The starting design is a minibinder of 69 residues, folded into three helices and modelled against a DUF4351 domain-containing protein from Duganella.

Target sequence: MTFSFGTAKLLDYVTDMEALESSDNPIAWVTLAHALTQRARHDADKLYVAKRHLTQLLFMHGWRERRIIVLFDVINWMMTLPEPYERRYLEEVIWLAKEGGMKKLFNPLEQMLINDGIKIGLERGIEQGIERGMERGIEQGLAQGRKEGATAILERQLVRRFGPLPPVVSDKLAKASLAQVEVWSDALVTAQSLKQLFHEEFPSGRQ

Starting binder: SPIVTYVKWIVIALLLDAKEAEEDDEKEEVKREIRDAIALIDYFKKNGPPEDNPTLNIFKAMLQKQLAQ

Every structure and every effect on binding described here is computed, and none is measured.

The binder's first helix supplies most of the nonpolar contact, laying Y6, W9, I10, I12, L14 and L16 against a helical surface that includes target I27, V30, H34, V70, W77 and M78. From the end of that helix into the second, a run of acidic binder residues faces target R64, R66 and R67. The third helix rests against target M134, I138 and L142. Each mutant is compared with the parent, meaning the best design so far.

The first mutant, Y6N, replaces a first-helix tyrosine that hydrogen-bonds to target T31 and lies against T31 and H34. Under Y6N, the interface is predicted to become far weaker. The mutant cannot be placed reliably on the target, so there are no new contacts to read. In this parent, the aromatic ring may help to seat the helix. Y6 stays.

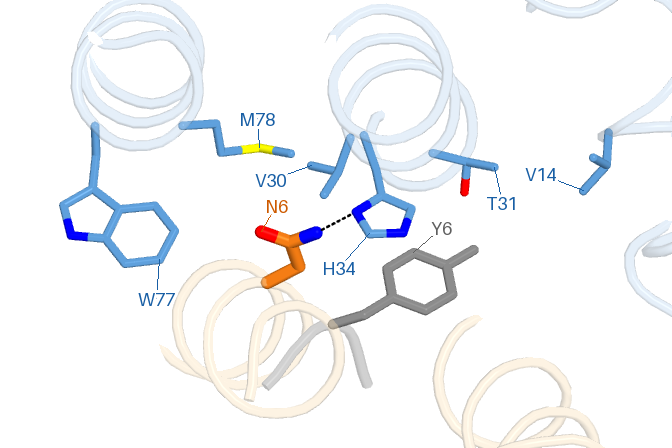
Binder swap Y6N, with the old side chain in gray, the new one in orange and target residues, including T31 and H34, in blue. Here and below, any dashes link polar atoms that lie close in one sampled model; the text counts only contacts that most of the models share.

On the binder's second helix, D36 hydrogen-bonds to target N25, and D36L exchanges it for a nonpolar residue of similar shape. The computed verdict is a loss. Leucine finds target G6 and I27 but cannot make the hydrogen bond, and the new packing apparently does not make up for it. The swap is dropped.

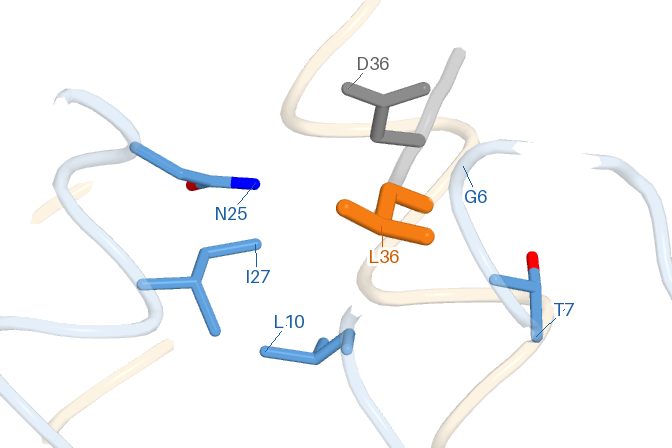
Binder swap D36L beside target G6, N25 and I27.

I10W puts a much larger side chain where the binder's isoleucine nestles against target I27 and V30. The short version of the prediction: likely far worse binding. No dependable binding arrangement emerges. A reasonable inference is that the space fits an isoleucine but has no room for an indole ring, and the parent keeps I10.

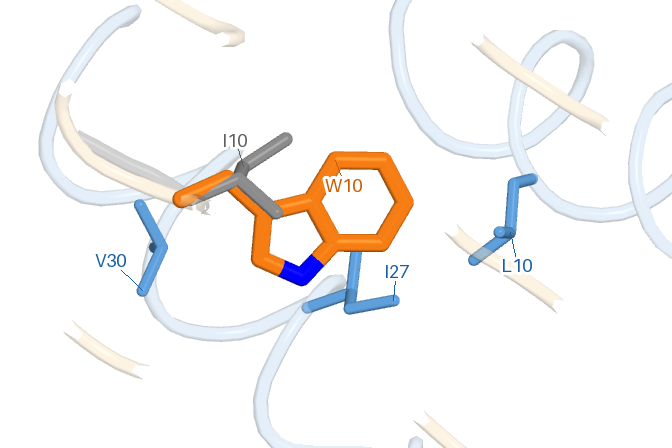
The I10W mutant laid onto the parent's pose, with target L10, I27 and V30.

Binder A13, in the first helix, only grazes target V30, V70, L71 and V74, and A13S adds a hydroxyl to it. With A13S, the binder is expected to bind far less tightly. Its position on the target becomes uncertain, probably because the hydroxyl would be buried among nonpolar side chains with no hydrogen-bond partner. Even a residue with little direct contact can be sensitive, and alanine stays.

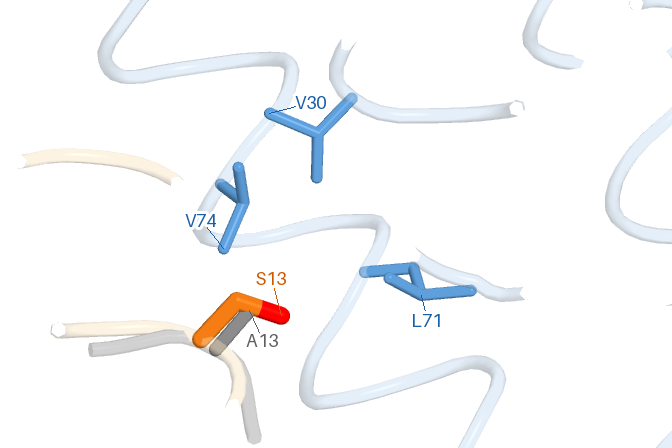
Binder swap A13S among target V30, L71 and V74.

W9N removes the first-helix tryptophan that leans on target W77 and M78. In the model, the swap appears highly detrimental to binding. Asparagine still reaches M78 but not W77. Binder L16 also loses target W77, and binder D17 gives up its salt bridge to target R64, although binder D25 gains one. The broad ring seems to support the packing around it, and it is retained.

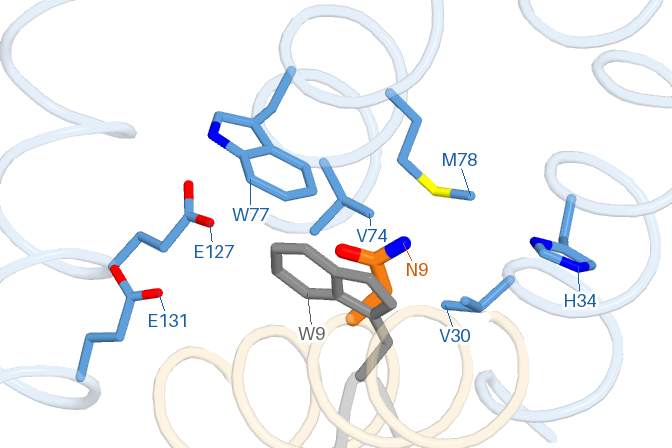
Binder swap W9N near target V74, W77 and M78.

At the end of the first helix, binder E20 touches target R66 and V70 and makes a backbone hydrogen bond to R66. E20D shortens it by one carbon. Under this swap, the modelled interface becomes weaker. Aspartate keeps the hydrogen bond and adds a salt bridge to R66, but it leaves V70, and binder D17 no longer lies against target R67. In this parent the lost packing may outweigh the new charge pair, so E20 remains.

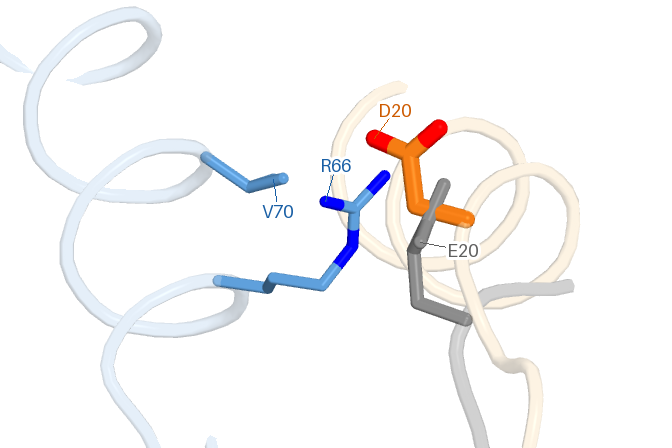
Binder swap E20D with target R66 and V70.

L16Q places a polar amide where the binder's leucine meets target V70 and W77. The predicted verdict is a heavy loss. The model finds no trustworthy placement for the mutant. Glutamine would presumably have to shed water to enter this greasy patch and would get little in return. The parent is unchanged.

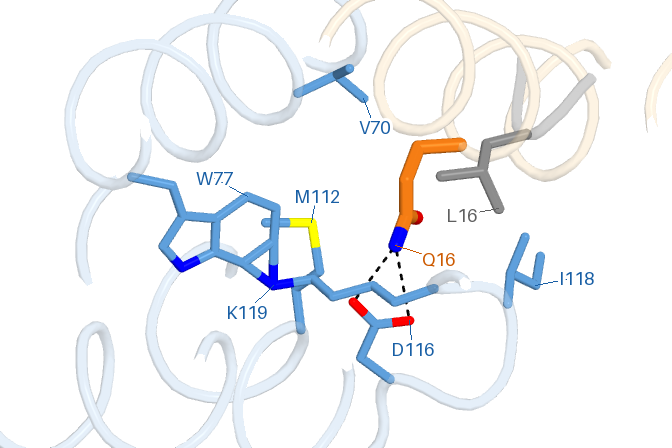
Binder swap L16Q, with target residues including V70 and W77.

On the binder's third helix, F59 rests on target M134, and F59V trims it to a small branched side chain. In short, the model points to worse binding. Valine holds no lasting contact with the target, and the binder shifts. Binder I58 picks up target I130, among other gains, while binder D17 and E22 lose contacts with the target's arginines. The ring may help set the binder's orientation, and F59 is kept.

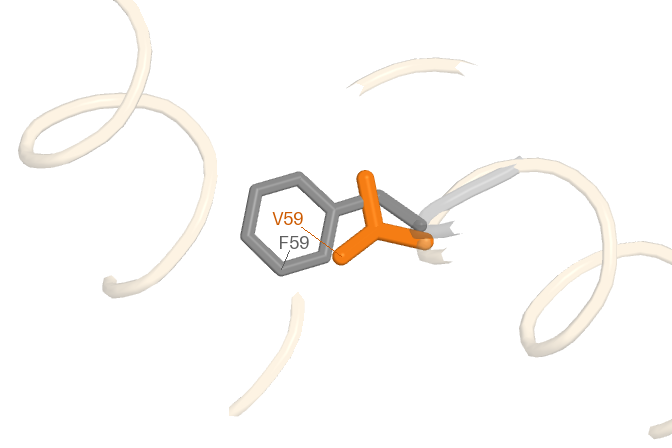
Binder swap F59V, with the parent laid onto the new pose and no target residue close enough to draw.

Binder D17, in the first helix, forms salt bridges with target R64 and R67, and D17L removes its charge. With D17L, the binder is expected to bind more tightly. Leucine settles against target P26, R67 and V70, and the pose shifts, costing binder L14 its contact with target I27 and binder E29 its salt bridge to target R64. Arginine has a nonpolar stem as well as a charged tip, and covering that stem along with a proline and a valine is plausibly worth more than the salt bridges. The D17L mutant becomes the parent.

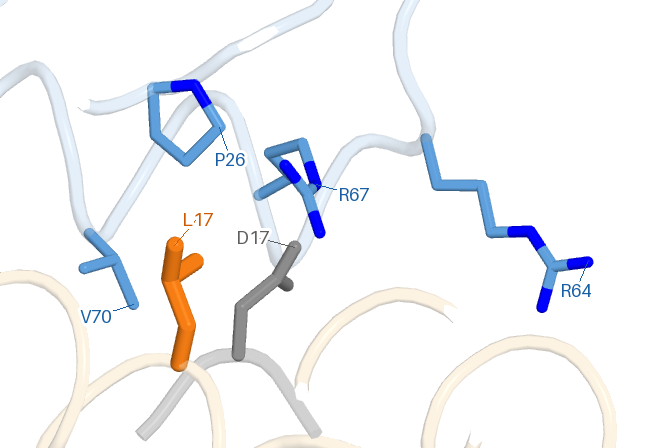
Binder swap D17L among target P26, R64, R67 and V70.

E51S alters a third-helix glutamate that has no consistent contact with the target. The swap appears inconsequential for predicted binding. The pose moves and binder L14 regains target I27, but serine is no more engaged than glutamate was, which probably explains the indifference. It is not carried forward.

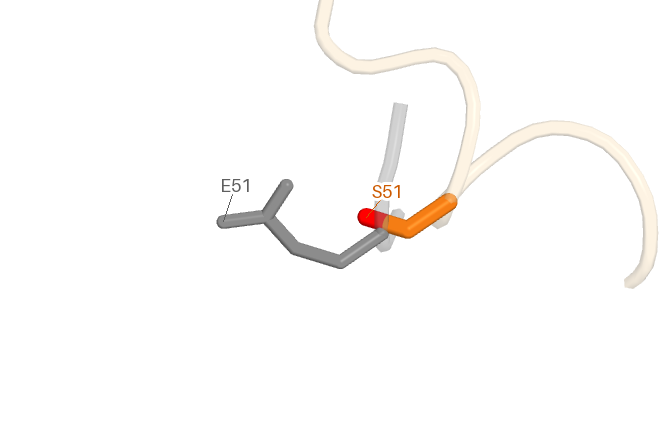
Binder swap E51S, with no target residue near enough to show.

In the current parent, binder K19 lies against target I138 and L142 and pairs with target E139. K19P puts a proline in its place, late in the first helix. Under K19P, the interface is predicted to become neither clearly stronger nor weaker. Proline keeps none of those interactions, so the contacts do not explain the result, though the nearby end of the helix may make proline easier to accommodate. K19 stays.

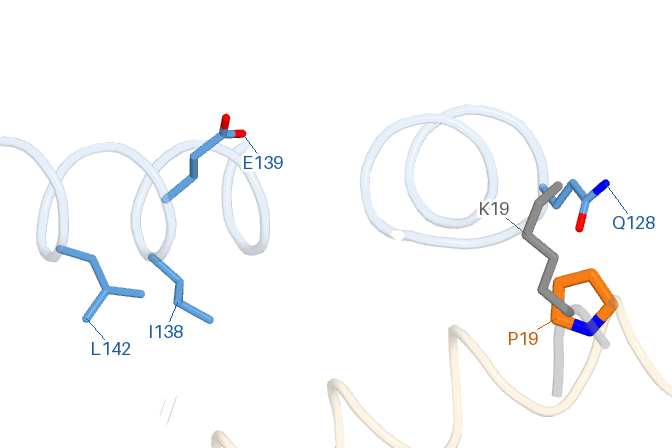
Binder swap K19P near target I138, E139 and L142.

E20D is now made in the parent carrying L17, where binder E20 touches target V70 and forms a salt bridge with target R146. The computed verdict is neutral. Aspartate trades both for a backbone hydrogen bond to target R66, while binder E29 gains contacts with target R64 and R67. These changes may roughly cancel, so a swap that was costly in the starting design is tolerated here. It is not adopted.

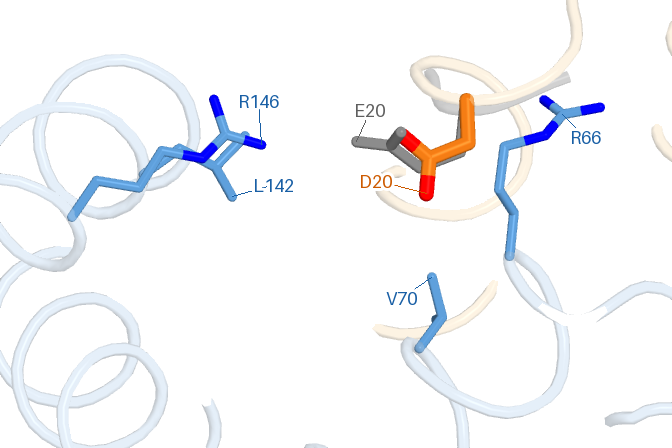
Binder swap E20D with target R66, V70, L142 and R146.

L17V shrinks the binder leucine that sits against target P26, R67 and V70. The short version: likely no change in predicted binding. Valine touches target R67 and L71, and binder L14 returns to target I27. This suggests that nonpolar character matters more at position 17 than exact shape. The parent keeps leucine.

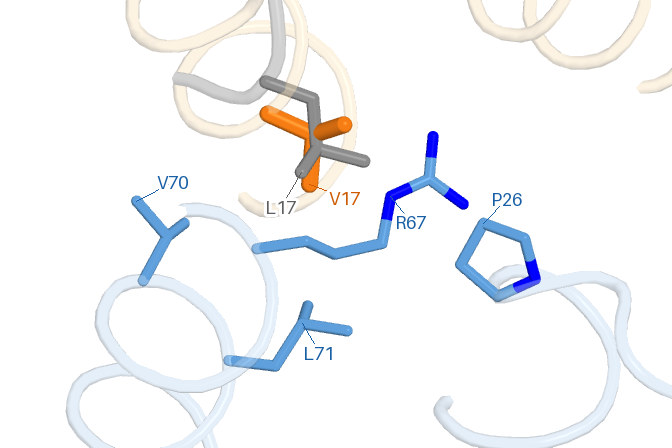
Binder swap L17V among target P26, R67, V70 and L71.

Y6N is also made in the L17 parent, whose tyrosine still hydrogen-bonds to target T31 and rests on T31 and H34. With Y6N, this binder is expected to bind more tightly. Asparagine preserves those interactions. Binder P2 adds a backbone hydrogen bond to target H34, binder T5 meets the same histidine, and binder F44 reaches target V14, while binder D36 loses its bond to target N25.

The smaller side chain may let the start of the helix draw closer. Since D17L is the only difference from the earlier Y6N mutant, the reversal depends on it, perhaps because leucine anchors the helix well enough to make the ring dispensable. Y6N/D17L becomes the parent.

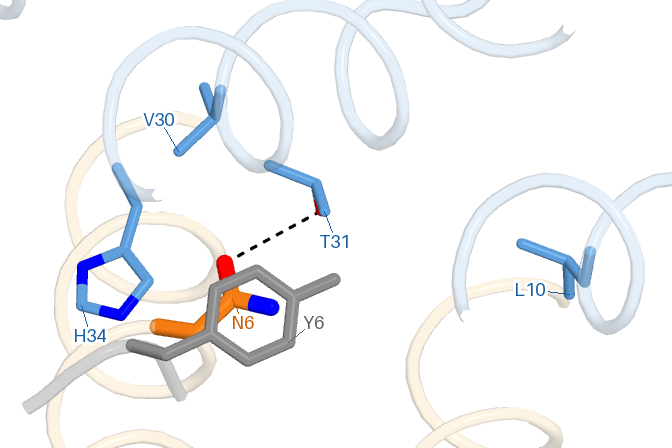
Binder swap Y6N with target L10, V30, T31 and H34.

E29Q neutralizes a second-helix glutamate that forms a salt bridge with target R67. It appears to matter little for modelled binding. Glutamine only brushes R67, binder K8 and F59 lose target M134, and binder M62 gains target I130. With binder E33 also paired to R67 in the parent, this bridge may be partly redundant. The swap is set aside.

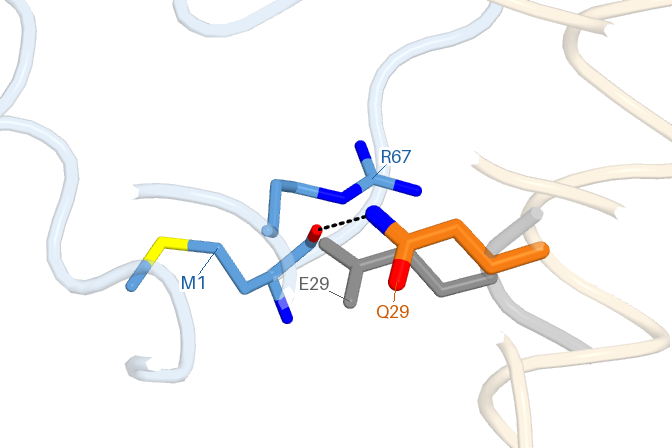
Binder swap E29Q near target M1 and R67.

I12W enlarges a first-helix residue that contacts target W77 and M134. Under I12W, the predicted interface stays about as strong. The binder shifts, and tryptophan meets target V74, W77 and the stretch from P164 to P167, hydrogen-bonding to the backbone of P164. Meanwhile binder L16 loses target W77, and binder F59 and M62 lose target M134. The new contacts seem to replace old ones without adding to the total grip, and I12 stays.

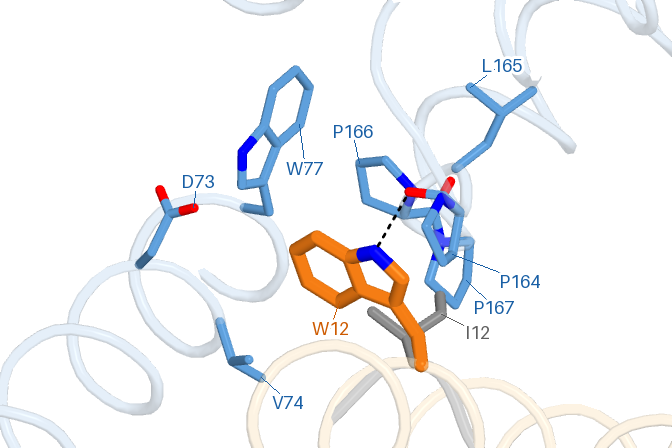
Binder swap I12W, with the parent laid onto the new pose, beside target V74, W77 and P164 to P167.

The best design overall is Y6N/D17L, which has a confidently modelled interface and is predicted to bind far better than the starting design.

Final binder: SPIVTNVKWIVIALLLLAKEAEEDDEKEEVKREIRDAIALIDYFKKNGPPEDNPTLNIFKAMLQKQLAQ

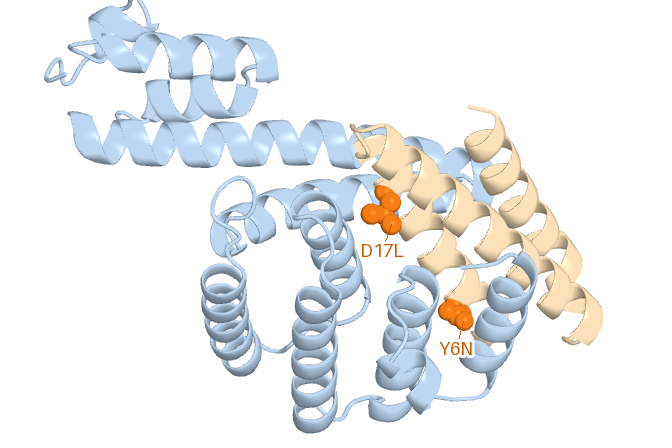
The whole final complex, with the target in pale blue, the binder in pale orange and the side chains of binder N6 and L17 as orange spheres.

Against this target, the predictions favor a first helix with a closely fitted nonpolar face: a large aromatic at binder position 9 for target W77 and M78, a medium aliphatic at 10 for I27 and V30, alanine at 13, and leucine at 16 for V70 and W77. Position 17 does better with leucine or valine than with aspartate, despite the arginines beside it. Position 6 hydrogen-bonds to target T31 as either tyrosine or asparagine, but asparagine is favored only in the design that already has L17.

Around that core, the predictions favor keeping phenylalanine at binder position 59 against target M134, and aspartate over leucine at 36. Acidic binder residues from 22 to 33 complement target R64, R66 and R67, although the charge at 29 can be spared. The changes to avoid are polar side chains at 9, 13 or 16, a bulky ring at 10 and a small side chain at 59. Extra bulk at 12 and the swaps tried at 19 and 51 bring no predicted advantage.